# Designing an antibody Fv against barstar

The target is barstar, the bacterial inhibitor of the ribonuclease barnase. The binder, an antibody Fv, meets it at a mostly helical site bordered by strand residues.

Target sequence: MDERREAIEIDLSAVTTPGELHTVLASALGFPDFYGRNWAAFWDAITGLVEMPRRLRLVGWAGFAAQLPDEARHLRGCLADALTQFPEWSAAVEAVEPSTAPDDGGW

Starting Fv: VH: QVQLQQWGAGLLKPSETLSLTCAVYGGSFRGDYWSWIRQPPGKGLEWIGEIYLNGSANYNPSLKSRVTMSVDTSKNQFSLKVSSVTAADTAVYFCARSDFLTEALDVWGKGTTVTVSS VL: QSVLTQPPSASGTPGQRVSISCSGSSSNIGANNVWWYQQLPGTAPKLLIFNNNKRPSGVPDRFSGSKSGTSASLAISGLRSEDEADYYCAAWDSSLSSGVFGTGTKVTVL

A model of the two together, with the target as the first chain:
Amino acid sequence: MDERREAIEIDLSAVTTPGELHTVLASALGFPDFYGRNWAAFWDAITGLVEMPRRLRLVGWAGFAAQLPDEARHLRGCLADALTQFPEWSAAVEAVEPSTAPDDGGW
Amino acid sequence: QVQLQQWGAGLLKPSETLSLTCAVYGGSFRGDYWSWIRQPPGKGLEWIGEIYLNGSANYNPSLKSRVTMSVDTSKNQFSLKVSSVTAADTAVYFCARSDFLTEALDVWGKGTTVTVSS
Amino acid sequence: QSVLTQPPSASGTPGQRVSISCSGSSSNIGANNVWWYQQLPGTAPKLLIFNNNKRPSGVPDRFSGSKSGTSASLAISGLRSEDEADYYCAAWDSSLSSGVFGTGTKVTVL
């Protein structure tokens, strides 16, 4: 069984609280039921409990970061530190916005 | 490898609007934040602001009332406007990429010298 | 505005170790990561250190960073003439919702 996914998308667009954030992260990445729902637990999970995908796409980043700016910085910090310390096992991460049909121009 | 090219008018009179543009080459415009930093002659660096591809921006509170940033995703460009300039706005202005994960300014433009005369 | 404070200058002879302090507060260095930038005369700044103590590819290992409490430090070991430059620390300030730079340190190689 190939446990290392090529890519996972995590939809952050409906997240409004830190608790919802940890629920969405745990579900998307397959964290165990004992997940402590804090950033130390997140670090332990992504570096030692689950196999991270090769790529991680964070969908709806702009709205999430505006709503929960401190959580957005903590999430990025953990993912950056993991990628720096354990590059072979950590996800390459990108932010993605939901597809819309905008007009061309200044946006 | 991402590269930045910047341009704009270098000589302004007081009360005019400073307008600078930065073009992004060699990489994805999407996903990172795009920043402007300035450096008055003989002085240190001052963070002006950053913008995300959807137009969301954060600005230095001391400049916020006069600063507007924008993006043009069709051209891979982002821009800075500073209204009502004075001699205090004389500086070298740099555009830079702020890496999504580390928030580091890891790619910089070469700078544009802006002088506000009296 | 909130400013990260650095000594205005530091100096050493070739081969020596030079340290540059960066003093902040609980809303910036105390809560957030620190970056360091090198600016050679007449050029744009260049990233030296990110996330307190990490070096990007191409930065020599004689550059190192550290953070403790509300302060950070950049160390340059094995000082070389090409290290003569201005050095800036930087951090996000959560109370201002803004990036902030240190006051800058000119390093002179004697």

All structures here are computed models, and all outcomes are predictions drawn from them rather than measurements. Numbering is sequential along each chain. Binder residues are labelled heavy-chain or light-chain; unlabelled residues are barstar's.

The site offers nonpolar surface at Leu58, Trp61, Leu79, Ala80, Val93 and Ala95, positive charge at Arg73 and Arg76, and other polar groups at Asp70, His74, Asp81, Thr84 and Glu97. Each design modifies the running best, initially the starting Fv, and only improvements carry forward.

Design 1. Heavy-chain Tyr52Asn (CDR-H2) is paired with light-chain Trp92Gln (CDR-L3). The tyrosine lies against Trp61 and Ala62 and hydrogen-bonds to Glu97; the tryptophan rests on Arg73. The result is a far poorer predicted binder, with no reliable placement on barstar. Losing two rings probably removes too much packing surface.

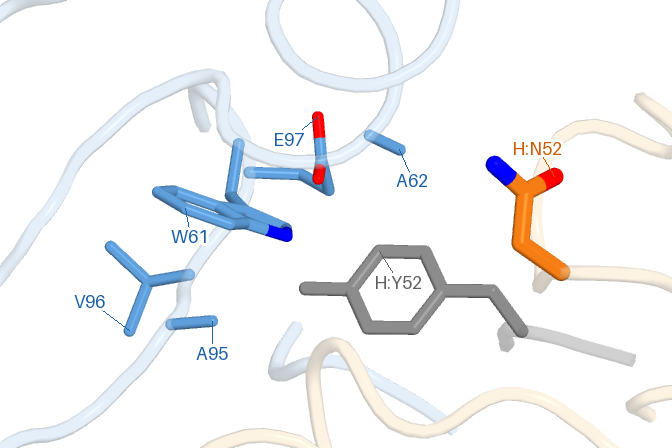
Heavy-chain Tyr52Asn near Trp61, Ala62 and Glu97, with the old side chain gray, the new one orange and target residues blue. In every panel, a dashed line is a polar contact in that particular model; the text counts only contacts that most of the models share.

Design 2. Heavy-chain Tyr52Gly removes the same tyrosine, while nearby heavy-chain Asn54Val changes a residue touching Ala62. This is a far poorer predicted binder, and its pose is uncertain. Valine presumably cannot cover the surface that glycine leaves bare.

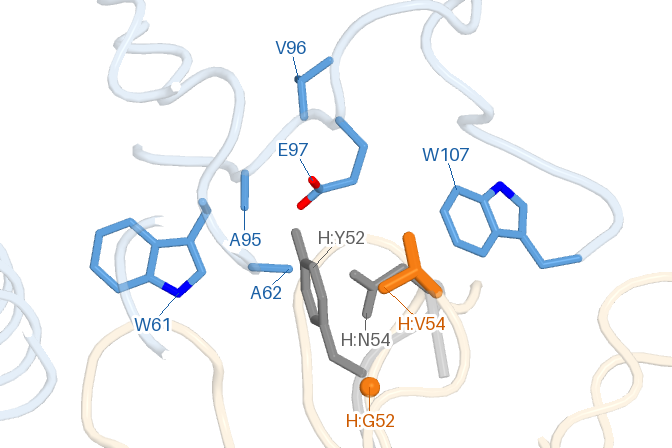
Heavy-chain Tyr52Gly and Asn54Val beside Trp61, Ala62 and Glu97.

Design 3. Heavy-chain Tyr52Arg comes with heavy-chain Phe100Trp (CDR-H3), where phenylalanine nestles among Leu58, Trp61, Arg76 and Ala95. The pair makes a far poorer predicted binder. No trustworthy complex emerges, so the added charge and the larger ring both remain suspects.

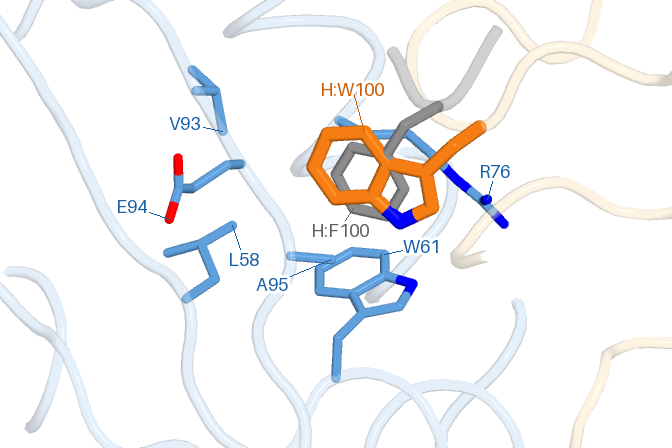
Heavy-chain Phe100Trp among Leu58, Trp61, Arg76 and Ala95.

Design 4. Heavy-chain Tyr33Glu (CDR-H1) replaces a hydrogen-bond partner of Trp61. This swap alone gives a far poorer predicted binder. Without a dependable pose, one can only infer that a flexible acid substitutes badly for the ring and its hydroxyl.

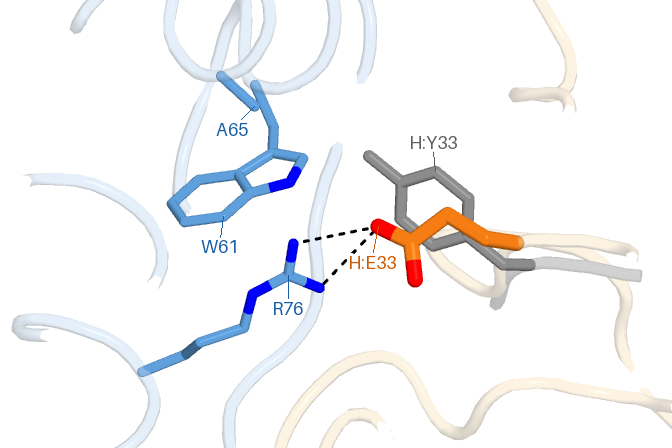
Heavy-chain Tyr33Glu near Trp61, Ala65 and Arg76.

Design 5. Heavy-chain Glu103Gln (CDR-H3) neutralizes a residue salt-bridged to Arg73 and Arg76, and light-chain Ser94Glu (CDR-L3) lengthens one that grazes Asp70. The design is a better predicted binder and becomes the running best. Glutamine touches both arginines and hydrogen-bonds to Arg73. The new glutamate hydrogen-bonds to His74, though it lies against the similarly charged Asp70. These bonds may outweigh the electrostatic costs, but neither swap can be credited alone.

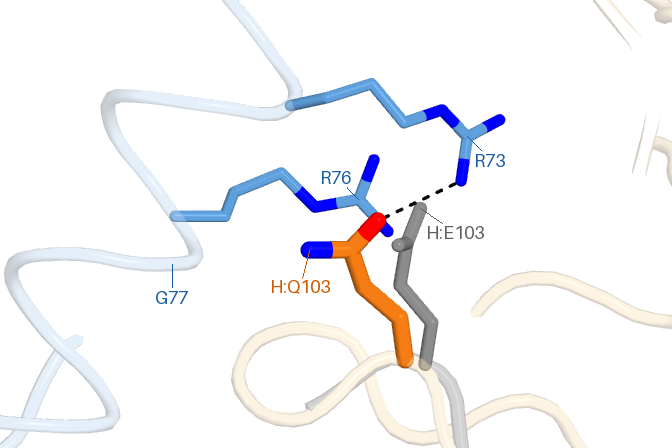
Heavy-chain Glu103Gln beside Arg73 and Arg76.

Design 6. Heavy-chain Gln103Tyr replaces that partner of the arginines, alongside light-chain Ala31Ser (CDR-L1), at the fringe of His74. A far poorer predicted binder results. Serine adds no contact, while tyrosine hydrogen-bonds to Arg76 instead of Arg73. Heavy-chain Leu101 loses Arg76 and Leu79, suggesting that the bulky ring disturbs its loop.

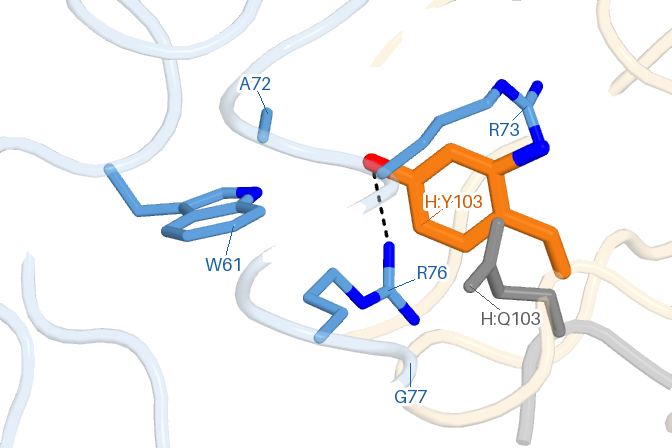
Heavy-chain Gln103Tyr near Trp61, Arg73 and Arg76.

Design 7. Light-chain Asn33His (CDR-L1) changes a residue that only brushes Gly77 and Asp81. It yields a better predicted binder and is carried forward. Histidine settles against both and hydrogen-bonds to Asp81, probably because its ring spans a gap that asparagine cannot.

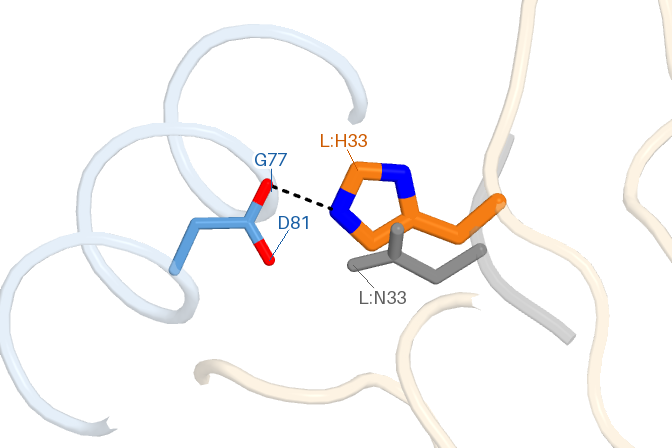
Light-chain Asn33His beside Gly77 and Asp81.

Design 8. Light-chain His33Thr replaces that histidine, and heavy-chain Leu101His (CDR-H3) replaces a leucine touching Arg76, Leu79, Ala80 and Val93. Together they make a far poorer predicted binder. The pose shifts, threonine finds no stable partner, and the new histidine keeps only Val93. A polar ring likely suits this greasy patch badly, though the lost Asp81 bond may also matter.

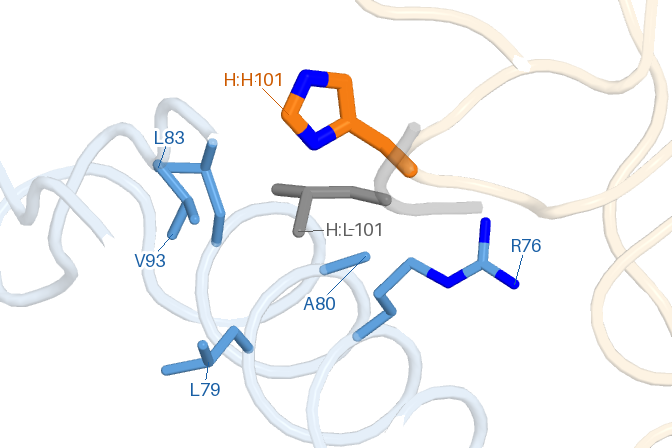
Heavy-chain Leu101His among Arg76, Leu79, Ala80 and Val93.

Design 9. Heavy-chain Leu101Met alters the same leucine, while light-chain Trp92Tyr shrinks the ring on Arg73. The design is a far poorer predicted binder. Methionine keeps the nonpolar contacts but loses Arg76; tyrosine retains Arg73 and hydrogen-bonds to Asp70. These modest changes do not explain so large a drop.

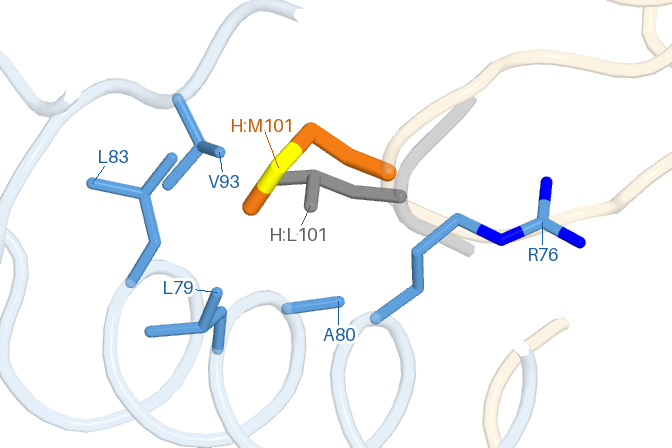
Heavy-chain Leu101Met among Arg76, Leu79, Ala80 and Val93.

Design 10. Heavy-chain Leu53Tyr (CDR-H2) changes a residue with no lasting contact, and light-chain Asn51Gln (CDR-L2) extends one hydrogen-bonded to Asp81. This is a better predicted binder, and both swaps join the running best. Tyrosine leans on Glu97, although heavy-chain Tyr52 loses its hydrogen bond there. Glutamine bonds to Asp81, Thr84 and the Ala80 backbone. Greater reach plausibly helps at either position, or both.

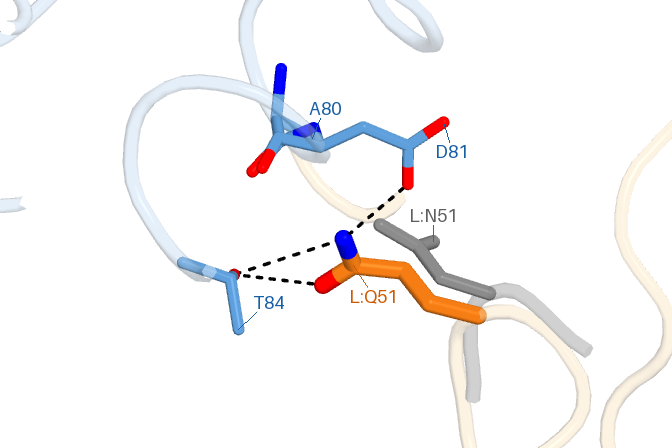
Light-chain Asn51Gln beside Ala80, Asp81 and Thr84.

Design 11. Heavy-chain Gln103Pro replaces an amide bonded to Arg73's side chain and backbone, while light-chain Glu94Asp shortens the acid beside Asp70 and His74. The outcome is a poorer predicted binder. Aspartate preserves its contacts, whereas proline touches the arginines without hydrogen bonding. Heavy-chain Phe100 also loses packing, so proline may be reshaping the loop.

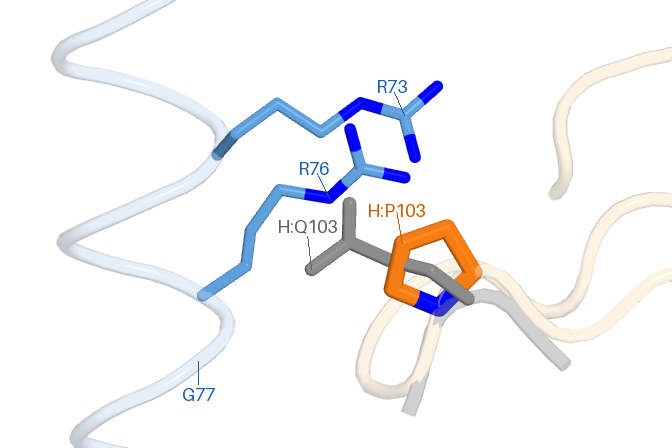
Heavy-chain Gln103Pro beside Arg73 and Arg76.

Design 12. Light-chain Lys54Gln (CDR-L2) replaces a lysine resting against Thr84. The Fv becomes a poorer predicted binder. It adopts a different pose in which glutamine has no consistent contact. Lysine's length or charge may help position this edge of the interface.

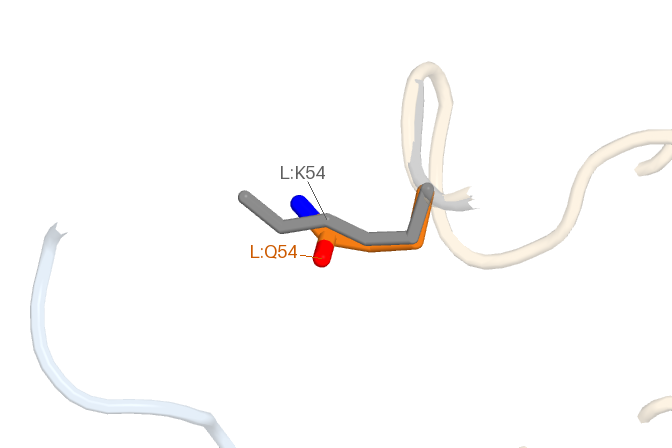
Light-chain Lys54Gln, with the old binder laid onto the new pose and no target residue close enough to draw.

Design 13. Heavy-chain Tyr52Asn removes the ring on Trp61, Ala62 and Glu97, and heavy-chain Ser56Val (CDR-H2) enlarges a residue skimming Ala62. They give a poorer predicted binder. Valine meets Ala62, but asparagine hardly reaches barstar and heavy-chain Tyr53 leaves Glu97. New contacts from smaller neighbors apparently cannot replace the ring.

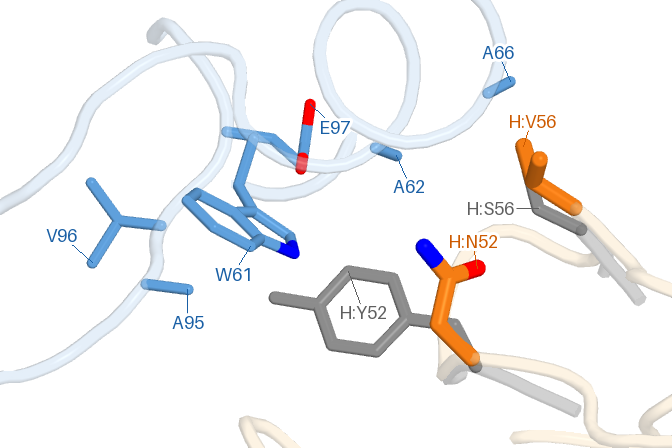
Heavy-chain Tyr52Asn and Ser56Val near Trp61, Ala62 and Glu97.

Design 14. Heavy-chain Tyr33Glu replaces Trp61's hydrogen-bond partner, this time in the current running best. It produces a poorer predicted binder. Glutamate forms salt bridges with Arg73 and Arg76, yet heavy-chain Tyr52, Phe100 and Leu101 lose contact with Trp61, Leu58 and Arg76, respectively. The charge pairing seems not to repay the disturbed packing.

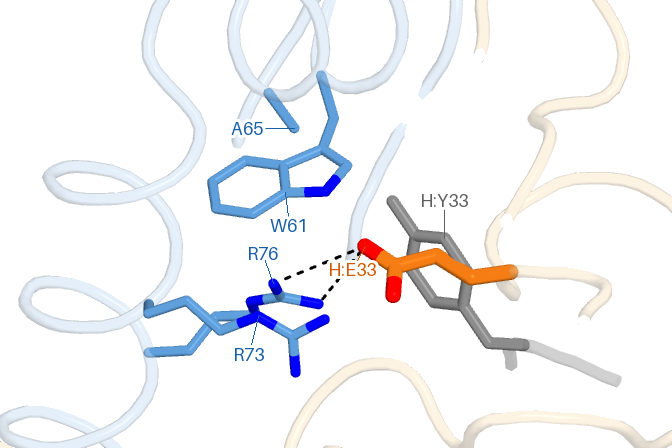
Heavy-chain Tyr33Glu near Trp61, Arg73 and Arg76.

Design 15. Heavy-chain Tyr33Asp changes that same tyrosine, and heavy-chain Leu101Ile moves the branch of the side chain on Leu79, Ala80 and Val93. The combination is a far poorer predicted binder. Aspartate trades the Trp61 bond for a salt bridge to Arg76, while isoleucine keeps leucine's partners. Losing tyrosine is a likely cause, though isoleucine's shape may contribute.

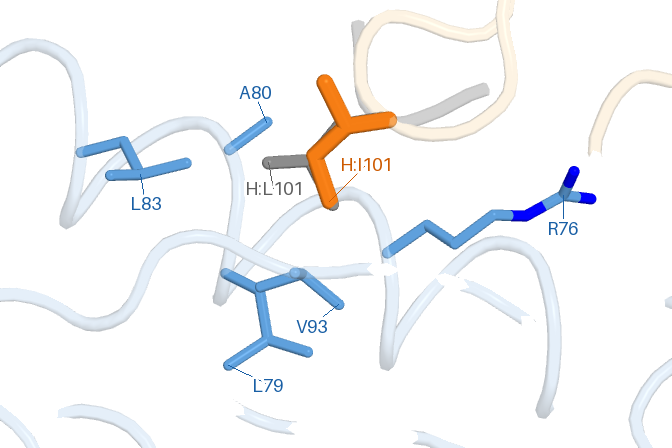
Heavy-chain Leu101Ile among Arg76, Leu79, Ala80 and Val93.

Design 16. Heavy-chain Tyr53Asn and light-chain Trp92Leu remove rings lying on Glu97 and Arg73, respectively. What results is a far poorer predicted binder. Asparagine loses touch with barstar. Leucine still meets Arg73, but that arginine exchanges its salt bridge with heavy-chain Glu50 for one with light-chain Glu94. Tryptophan may therefore help hold Arg73 in place, although the swaps cannot be separated.

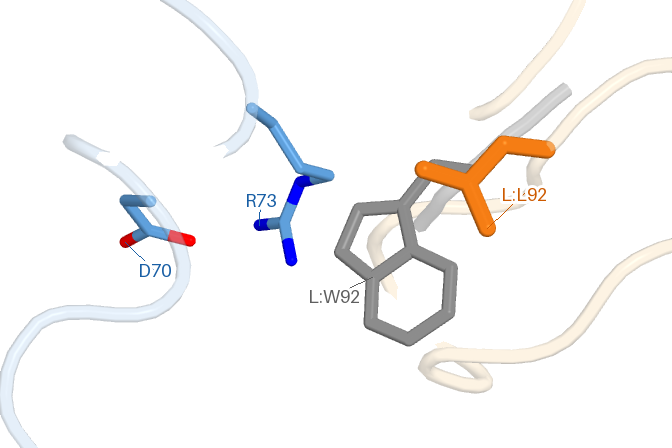
Light-chain Trp92Leu beside Asp70 and Arg73.

Design 17. Heavy-chain Glu50Met (CDR-H2) replaces the acid paired with Arg73. The swap leaves a poorer predicted binder. Methionine makes no persistent contact and the Fv sits differently, suggesting that this salt bridge helps set its orientation.

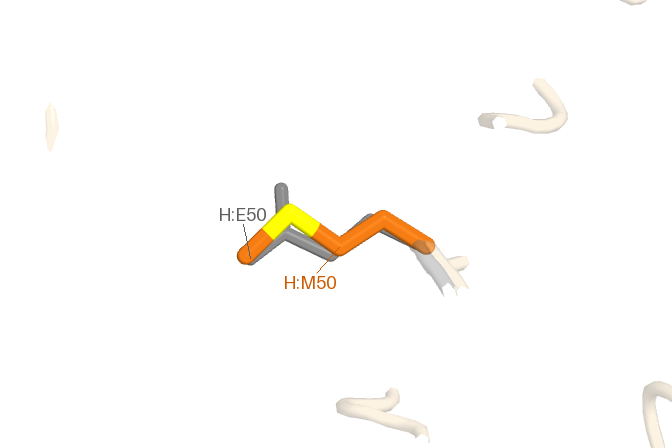
Heavy-chain Glu50Met, with the old binder laid onto the new pose and no target residue close enough to draw.

Design 18. Light-chain Glu94Gln neutralizes the residue touching Asp70 and hydrogen-bonded to His74. It is about as good a predicted binder, so the running best stands. Glutamine keeps both contacts without the charge repulsion, implying that charge matters little here.

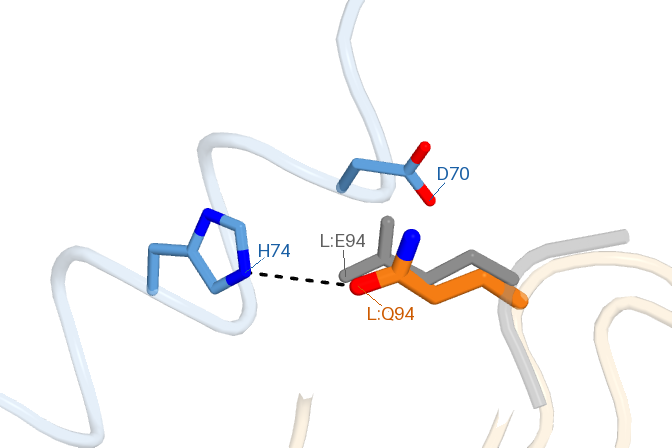
Light-chain Glu94Gln beside Asp70 and His74.

The overall best is design 10, a far better predicted binder than the start, with a confidently modelled interface. It carries heavy-chain Leu53Tyr and Glu103Gln, and light-chain Asn33His, Asn51Gln and Ser94Glu.

Final Fv: VH: QVQLQQWGAGLLKPSETLSLTCAVYGGSFRGDYWSWIRQPPGKGLEWIGEIYYNGSANYNPSLKSRVTMSVDTSKNQFSLKVSSVTAADTAVYFCARSDFLTQALDVWGKGTTVTVSS VL: QSVLTQPPSASGTPGQRVSISCSGSSSNIGANHVWWYQQLPGTAPKLLIFQNNKRPSGVPDRFSGSKSGTSASLAISGLRSEDEADYYCAAWDESLSSGVFGTGTKVTVL

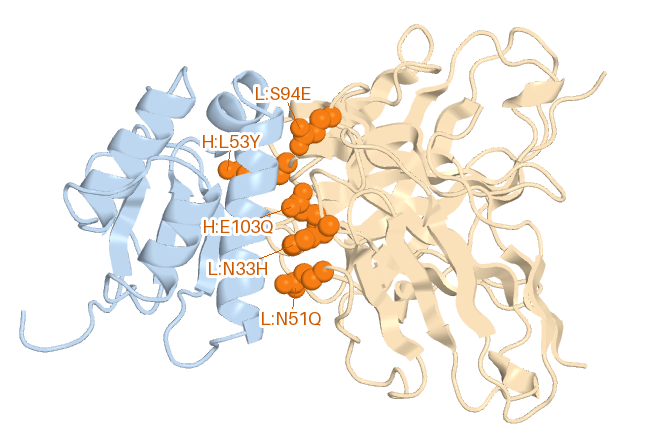
The final complex, with barstar pale blue, the binder pale orange and side chains that differ from the start as orange spheres.

Against barstar, the predictions favor a closely fitted core: heavy-chain Tyr33, Tyr52 and Phe100 around Trp61, and heavy-chain Leu101 against Leu79, Ala80 and Val93. Around Arg73, they favor an acid at heavy-chain 50, tryptophan at light-chain 92 and a neutral amide at heavy-chain 103. Toward the edges, they favor hydrogen-bonding side chains with enough reach: light-chain His33 and Gln51 for Asp81, and glutamate or glutamine at light-chain 94 for His74. Light-chain Lys54 on Thr84 and heavy-chain Tyr53 on Glu97 extend the footprint. Several of these preferences rest only on paired swaps.

The predictions argue against shrinking the interface aromatics, replacing the central leucine, putting a bulky ring or proline at heavy-chain 103, or giving up heavy-chain Tyr33 for new salt bridges.